User: The target is a homeodomain phBC6A51-type domain-containing protein from the Patescibacteria group. Where does this 89-residue minibinder sit on it?

Target: MKYNPDITTHIVKELVKIPNIRYVCAKIGIDHSTFYRWMSQHHTFFKLVTAALVMGRDNTTDVAEGIIIKRLQNDDYKAAIFWLTHNSSHYATSEQTRRIYMHTKHASEILSETAFSVGPGETAFEVMFDLYERSENILGIEHARKHIEKFVKFMCHGDENLEQIFYASYAEWKAEKTEYEEKEKKAFPDESP

Starting binder: MPDPEELLNMNSEERIKVIKEMLENLEPEERDDFADEMVELIKKDKSLLVDTIGAILIVVDELHFEGDVEEAEEFIVLGFDILMKFKSS

Predicted complex (target, then binder):
Amino acid sequence: MKYNPDITTHIVKELVKIPNIRYVCAKIGIDHSTFYRWMSQHHTFFKLVTAALVMGRDNTTDVAEGIIIKRLQNDDYKAAIFWLTHNSSHYATSEQTRRIYMHTKHASEILSETAFSVGPGETAFEVMFDLYERSENILGIEHARKHIEKFVKFMCHGDENLEQIFYASYAEWKAEKTEYEEKEKKAFPDESP
Amino acid sequence: MPDPEELLNMNSEERIKVIKEMLENLEPEERDDFADEMVELIKKDKSLLVDTIGAILIVVDELHFEGDVEEAEEFIVLGFDILMKFKSS
Repeated sequence: MKYNPDITTHIVKELVKIPNIRYVCAKIGIDHSTFYRWMSQHHTFFKLVTAALVMGRDNTTDVAEGIIIKRLQNDDYKAAIFWLTHNSSHYATSEQTRRIYMHTKHASEILSETAFSVGPGETAFEVMFDLYERSENILGIEHARKHIEKFVKFMCHGDENLEQIFYASYAEWKAEKTEYEEKEKKAFPDESP
Repeated sequence: MPDPEELLNMNSEERIKVIKEMLENLEPEERDDFADEMVELIKKDKSLLVDTIGAILIVVDELHFEGDVEEAEEFIVLGFDILMKFKSS
């Protein structure tokens, strides 16, 4: 088949619909190698095909986003995760943020495990925090940190940002526990253990 | 020594008492095997994790009160070992 303007127009129209060179070549009956030869030999063909691929990709993205948005309206958890990973700064799409997403997913799996009760009014985080707090009180902050550090690195897959989130969560938990205990003492000042 | 499987049929108060006795009778070289056995039971009933760490903390507190900080530390380490083994399995 020889290169000509009519075949170029047909290829461009099909690529705007489905931006897949192999598929369009098969549909129109053009050898895949012939298509790339035309890309290298004819600058106008190269420019029109490149523009059609960009437009086709943008149109396909719009359709995919529309599908994801419709599934979100039906409480589809997988669609929600996909949307968040591509449209939220907390789940962002850069490689550094993709590494944080992968570690956040592991922390989310740990959090999901702690979402079910391990006892009345307790979670696995509270058990971890209780053990850590007791080791601080007995051994001191620096020594206790050495004991928990291996466990925290394992849970966070060595991600220092996730490790800092763990320790910040512990500090908040301890502050809330202290505040609660002070309120309880004020409410029942005559009670002893 | 009671059959560890019986822990699954006990309430929290009973578990803590039995586990505390187990901990008090452990030789140092038996602690890793104890941790492995407890993790297998905890997989069957996750509420046992709370009772196991609770019993460990009671032993830690008693040892600390008696001034045996080094032995209290060994039981703190056992608590973290159980958490690590459970999460890694």

Advisor: The site is mostly helical, running roughly from target T123 to H157, with the loop around F116 alongside. It mixes nonpolar side chains with charged and polar ones, and binder helices 4 and 5 lie against it. All structures and outcomes here come from computation, not experiment. Residues numbered above 100 are the target's; the rest are the binder's.

User: What does S47M do? This helix 4 serine only grazes target V118.

Advisor: The candidate ranks about the same, so the starting design remains the current lead. Methionine rests more fully against V118, but that contact appears to add little.

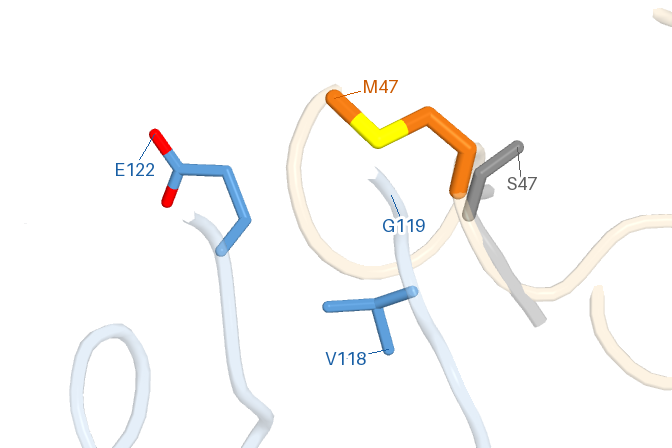
S47M near target V118, G119 and E122, with the old side chain gray, the new one orange and target residues blue. These views use one predicted model apiece and draw its polar contacts as dashes; the discussion ignores those that don't recur across predictions.

User: And L83F, in helix 5, where leucine touches target M128 and F151?

Advisor: It is predicted to strengthen binding and is carried forward. Phenylalanine keeps those partners and reaches A124 and V127, while binder V77 meets H147 and F80 trades I148 for F151. The larger ring probably fills this nonpolar space more completely.

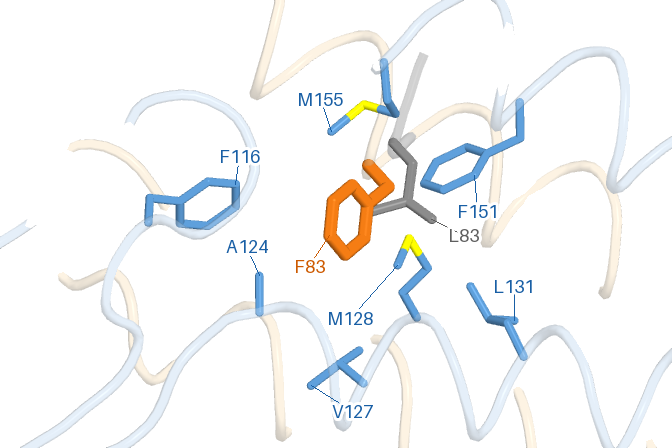
L83F among target A124, V127, M128 and F151.

User: What about L57F? That helix 4 leucine lies against target L131 and R134.

Advisor: It ranks far worse than the current lead. The ring keeps both contacts and adds D130, but binder V50 loses V127, and F80 shifts from Y132 to I148. Rigid bulk here may disturb how the helices settle.

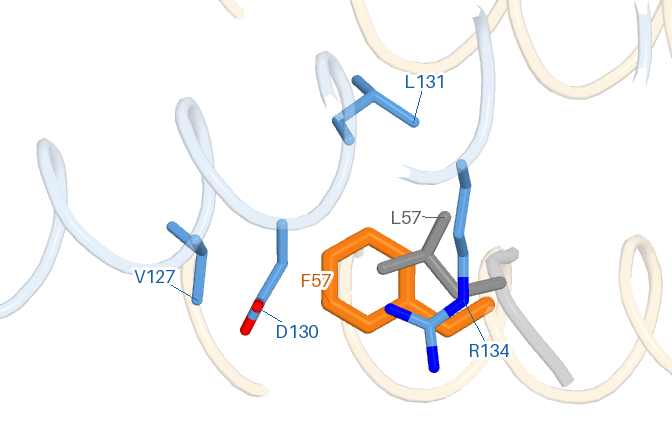
L57F beside target D130, L131 and R134.

User: In helix 5, F80 contacts target L131, Y132, H147 and F151. How does F80H fare?

Advisor: It is predicted to weaken binding greatly and is dropped. The binder can no longer be placed reliably, so its new contacts are unknown. Histidine's smaller, more polar ring is probably a poor match for this largely hydrophobic patch.

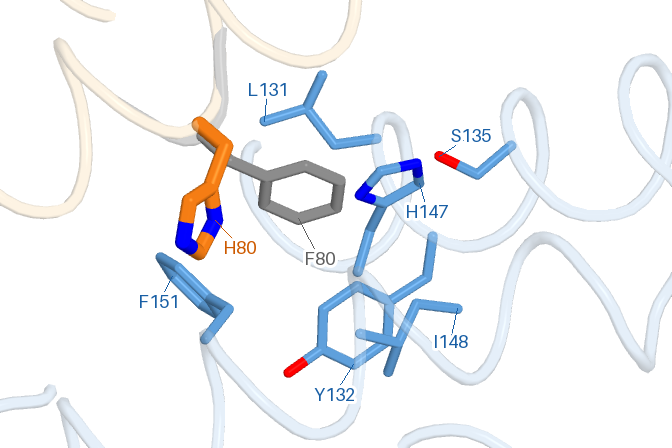
F80H laid onto the earlier design's pose, with target L131, Y132, H147 and F151.

User: E73, also in helix 5, touches target L139 and hydrogen-bonds to H143 and H147. What happens with E73M?

Advisor: This candidate ranks far worse, leaving the current lead in place. No dependable bound arrangement emerges. Methionine cannot reproduce the carboxylate's hydrogen bonds to the histidines, which likely help position the helix.

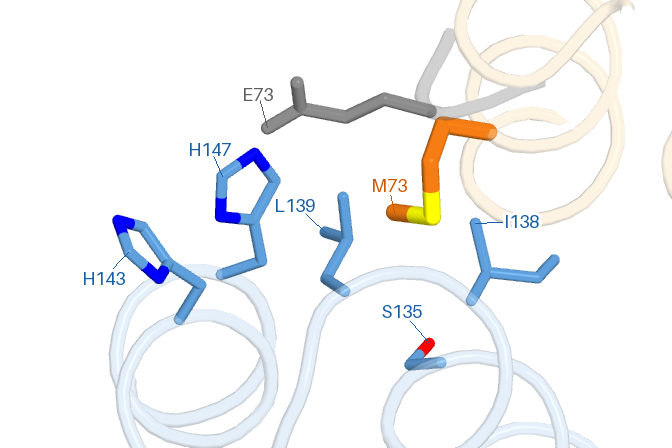
E73M near target L139, H143 and H147.

User: And G54R? The glycine, in helix 4, has no consistent target partner.

Advisor: It ranks better, making the current lead L83F+G54R. Arginine leans on target V127, while binder F80 exchanges Y132 for S135 and F83 loses A124. No salt bridge appears, so the benefit may come from arginine's hydrocarbon stem covering the valine, or from a steadier helix once glycine is replaced.

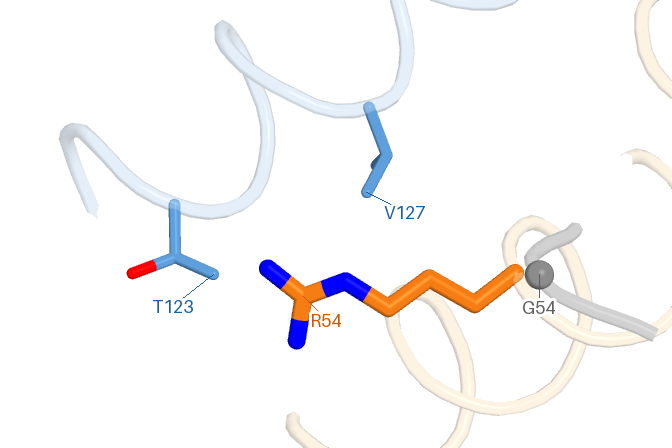
G54R beside target T123 and V127.

User: What about M84R, where the helix 5 methionine sits against target F151 and F154?

Advisor: The substitution is predicted to weaken binding, so methionine stays. Arginine retains F154 but loses F151; binder F80 moves from S135 back to Y132, and F83 regains A124. A charged tip presumably suits these aromatic rings less well than a flexible nonpolar chain.

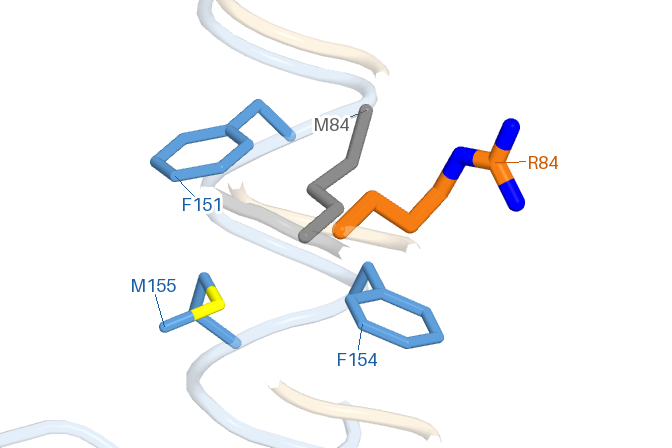
M84R with target F151, F154 and M155.

User: F86, in helix 5, makes no lasting contact with the target. What does F86Y do?

Advisor: It ranks better, and the current lead becomes L83F+G54R+F86Y. Tyrosine just brushes target F116, and binder F80 loses S135. The hydroxyl might suit a partly exposed edge, but the contacts do not explain the gain.

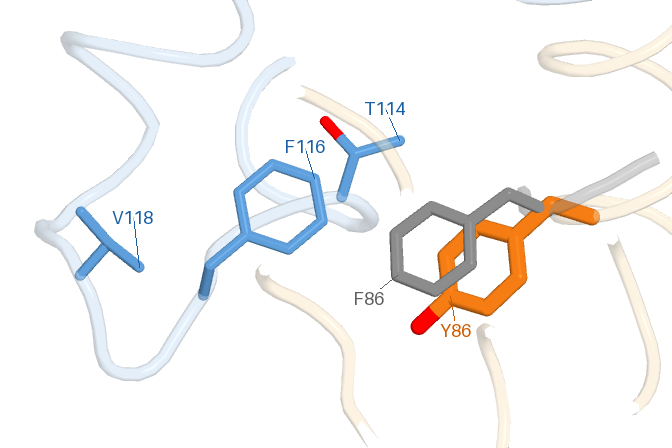
F86Y near target T114, F116 and V118.

User: And D36N, at a helix 3 aspartate with no regular target contact?

Advisor: Predicted binding is essentially unchanged, and the substitution is not kept. Asparagine does not engage the target either, so this charge is probably too remote to matter.

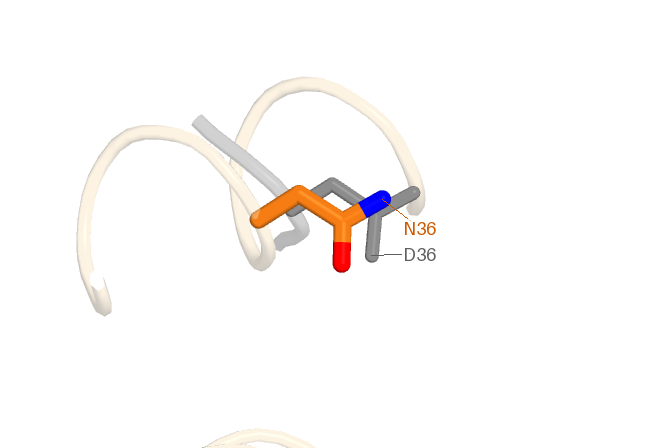
D36N, with no target residue close enough to be drawn.

User: D61, in helix 4, forms a salt bridge with target R134. How does D61L compare?

Advisor: It ranks far worse and is discarded. The prediction gives no trustworthy placement for the binder. Leucine cannot pair with arginine's positive charge, which suggests that the salt bridge is an important anchor.

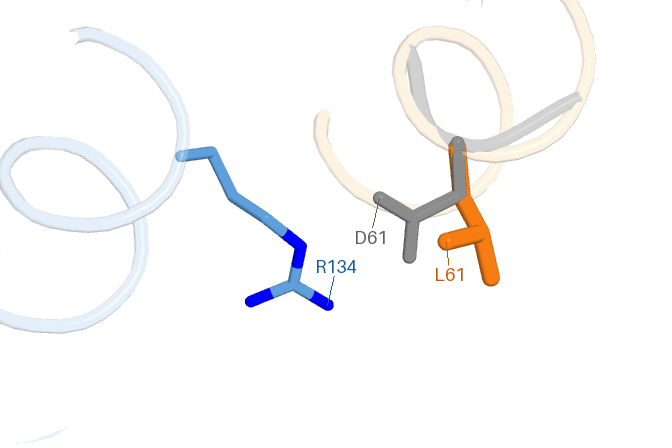
D61L laid onto the earlier design's pose, beside target R134.

User: K87, near the end of helix 5, touches target F154, M155 and H157. What about K87E?

Advisor: It ranks about level with the current lead, so lysine stays. Glutamate keeps F154 and M155, adds F116 and S117, and hydrogen-bonds to H157 and to both the side chain and backbone of S117. A positive charge seems unnecessary here, though the new bonds bring no net advantage.

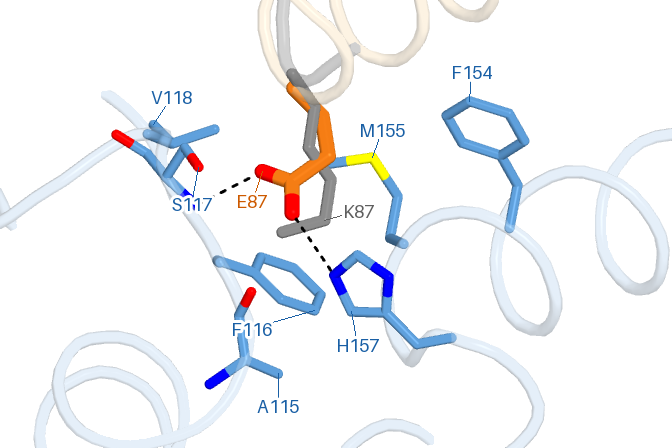
K87E among target F116, S117, F154, M155 and H157.

User: What does F80I do? The phenylalanine now meets target L131, H147 and F151.

Advisor: It is predicted to weaken binding and is set aside. Isoleucine holds H147 and F151 but misses L131. Elsewhere, binder V50 loses T123, R54 loses V127 and K87 loses H157. The shorter, branched side chain probably cannot span the patch as the ring does.

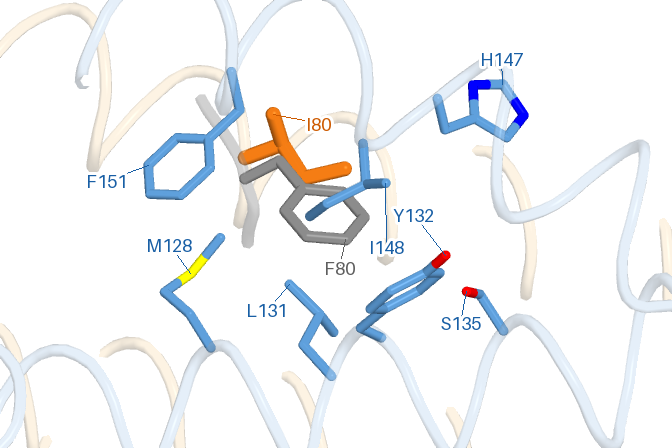
F80I with target L131, H147 and F151.

User: And K87R, replacing the lysine that rests on target F154, M155 and H157?

Advisor: The ranking hardly moves, and the current lead stands. Arginine keeps the same neighbours and hydrogen-bonds to H157 and the M155 backbone. At an interface edge, such bonds may merely replace those made with water.

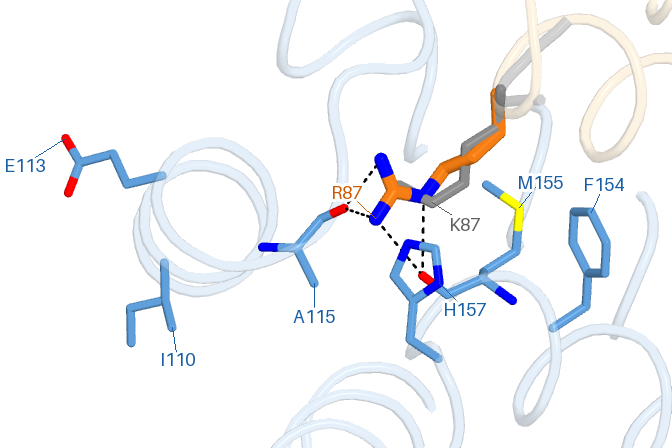
K87R beside target F154, M155 and H157.

User: How about K87M, starting from those same lysine contacts?

Advisor: That candidate ranks worse and is not adopted. Methionine touches F151 and M155, leaving F154 and H157. Binder F80 swaps F151 for Y132 and I148, V50 loses T123, and E73 gains packing against H147. Unlike the charged residues tried here, methionine may turn toward the hydrophobic patch and unsettle its neighbours.

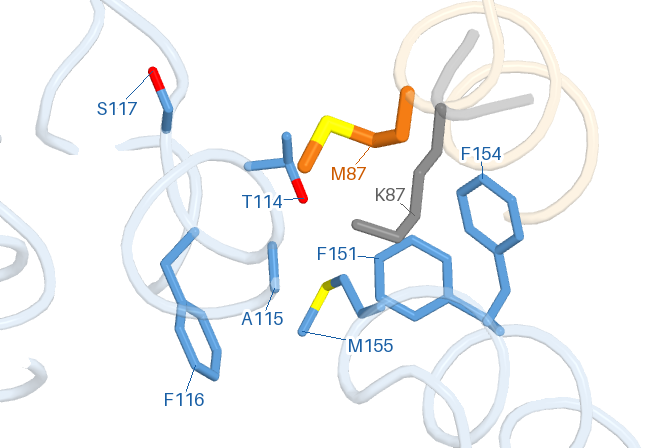
K87M near target F151, F154 and M155.

User: What happens with F80Y, at the ring contacting target L131, H147 and F151?

Advisor: Binding is predicted to stay about the same, so phenylalanine remains. Tyrosine preserves those contacts and adds a hydrogen bond to S135. Taken with histidine and isoleucine, this suggests that a six-membered aromatic ring is what counts, with the hydroxyl simply tolerated.

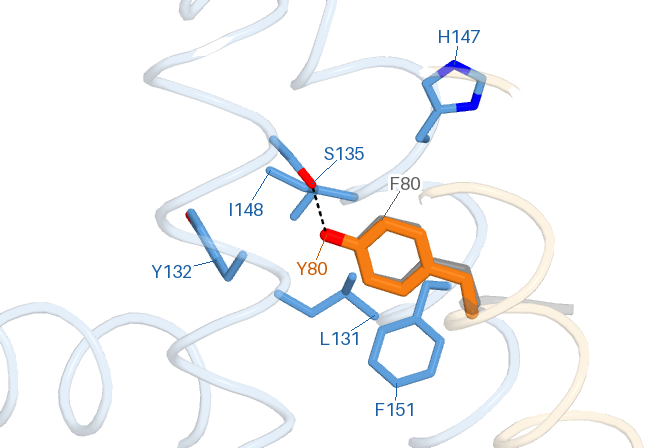
F80Y among target L131, S135, H147 and F151.

User: And K46W? In the current lead, this helix 4 lysine has no stable target contact.

Advisor: It ranks much the same and is not carried forward. Tryptophan lies along target V118, G119, P120 and A124 and hydrogen-bonds to the V118 backbone. This stretch may be too mobile to reward the added contact, though the contacts alone cannot say.

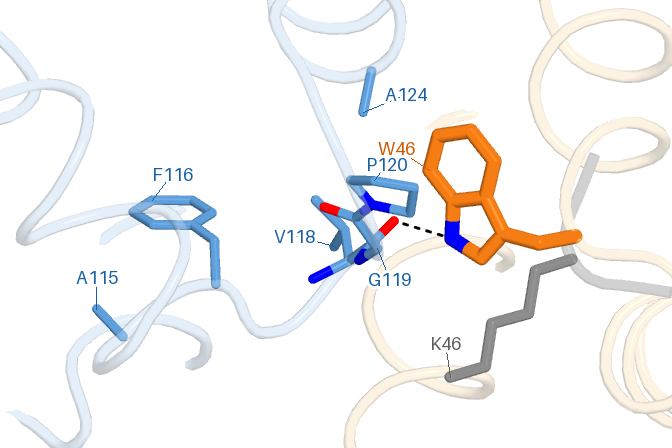
K46W beside target V118, G119, P120 and A124.

User: Which design comes out best overall?

Advisor: L83F+G54R+F86Y, which ranks far better than the start and has a confidently predicted interface.

Final binder: MPDPEELLNMNSEERIKVIKEMLENLEPEERDDFADEMVELIKKDKSLLVDTIRAILIVVDELHFEGDVEEAEEFIVLGFDIFMKYKSS

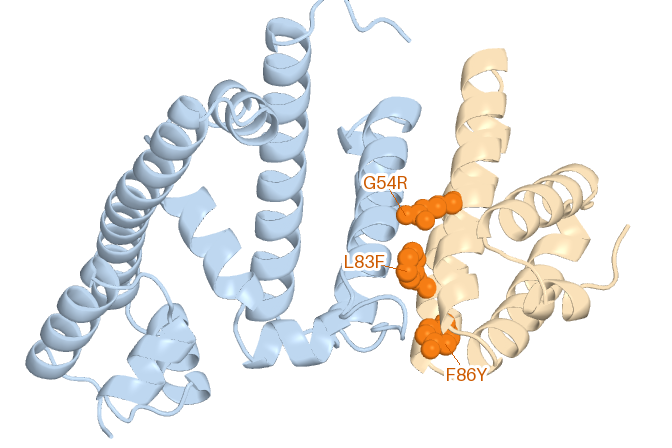
The whole final complex, with the target pale blue, the binder pale orange and side chains that differ from the start as orange spheres.

User: What does this target want from a binder?

Advisor: The predictions favor a hydrophobic centre flanked by acidic anchors. On binder helix 5, that means phenylalanine or tyrosine at 80 against target L131, H147 and F151, phenylalanine at 83 against M128, L131 and F151, and nonpolar M84 against F151 and F154. The anchors are D61, paired with R134, and E73, hydrogen-bonded to H143 and H147.

On helix 4, they favor leucine over phenylalanine at 57, and arginine over glycine at 54, beside V127. At the edge, tyrosine is preferred at 86 for unclear reasons, while 87 accepts lysine, arginine or glutamate. Binder V50, I53, H64, I76 and V77 also line the modelled interface, but their preferences are untested.

The changes to avoid are making either anchor nonpolar, shrinking the side chain at 80, or placing phenylalanine at 57, arginine at 84 or methionine at 87. Extra contacts near target V118 and added hydrogen bonds from 80 or 87 bring no clear predicted gain.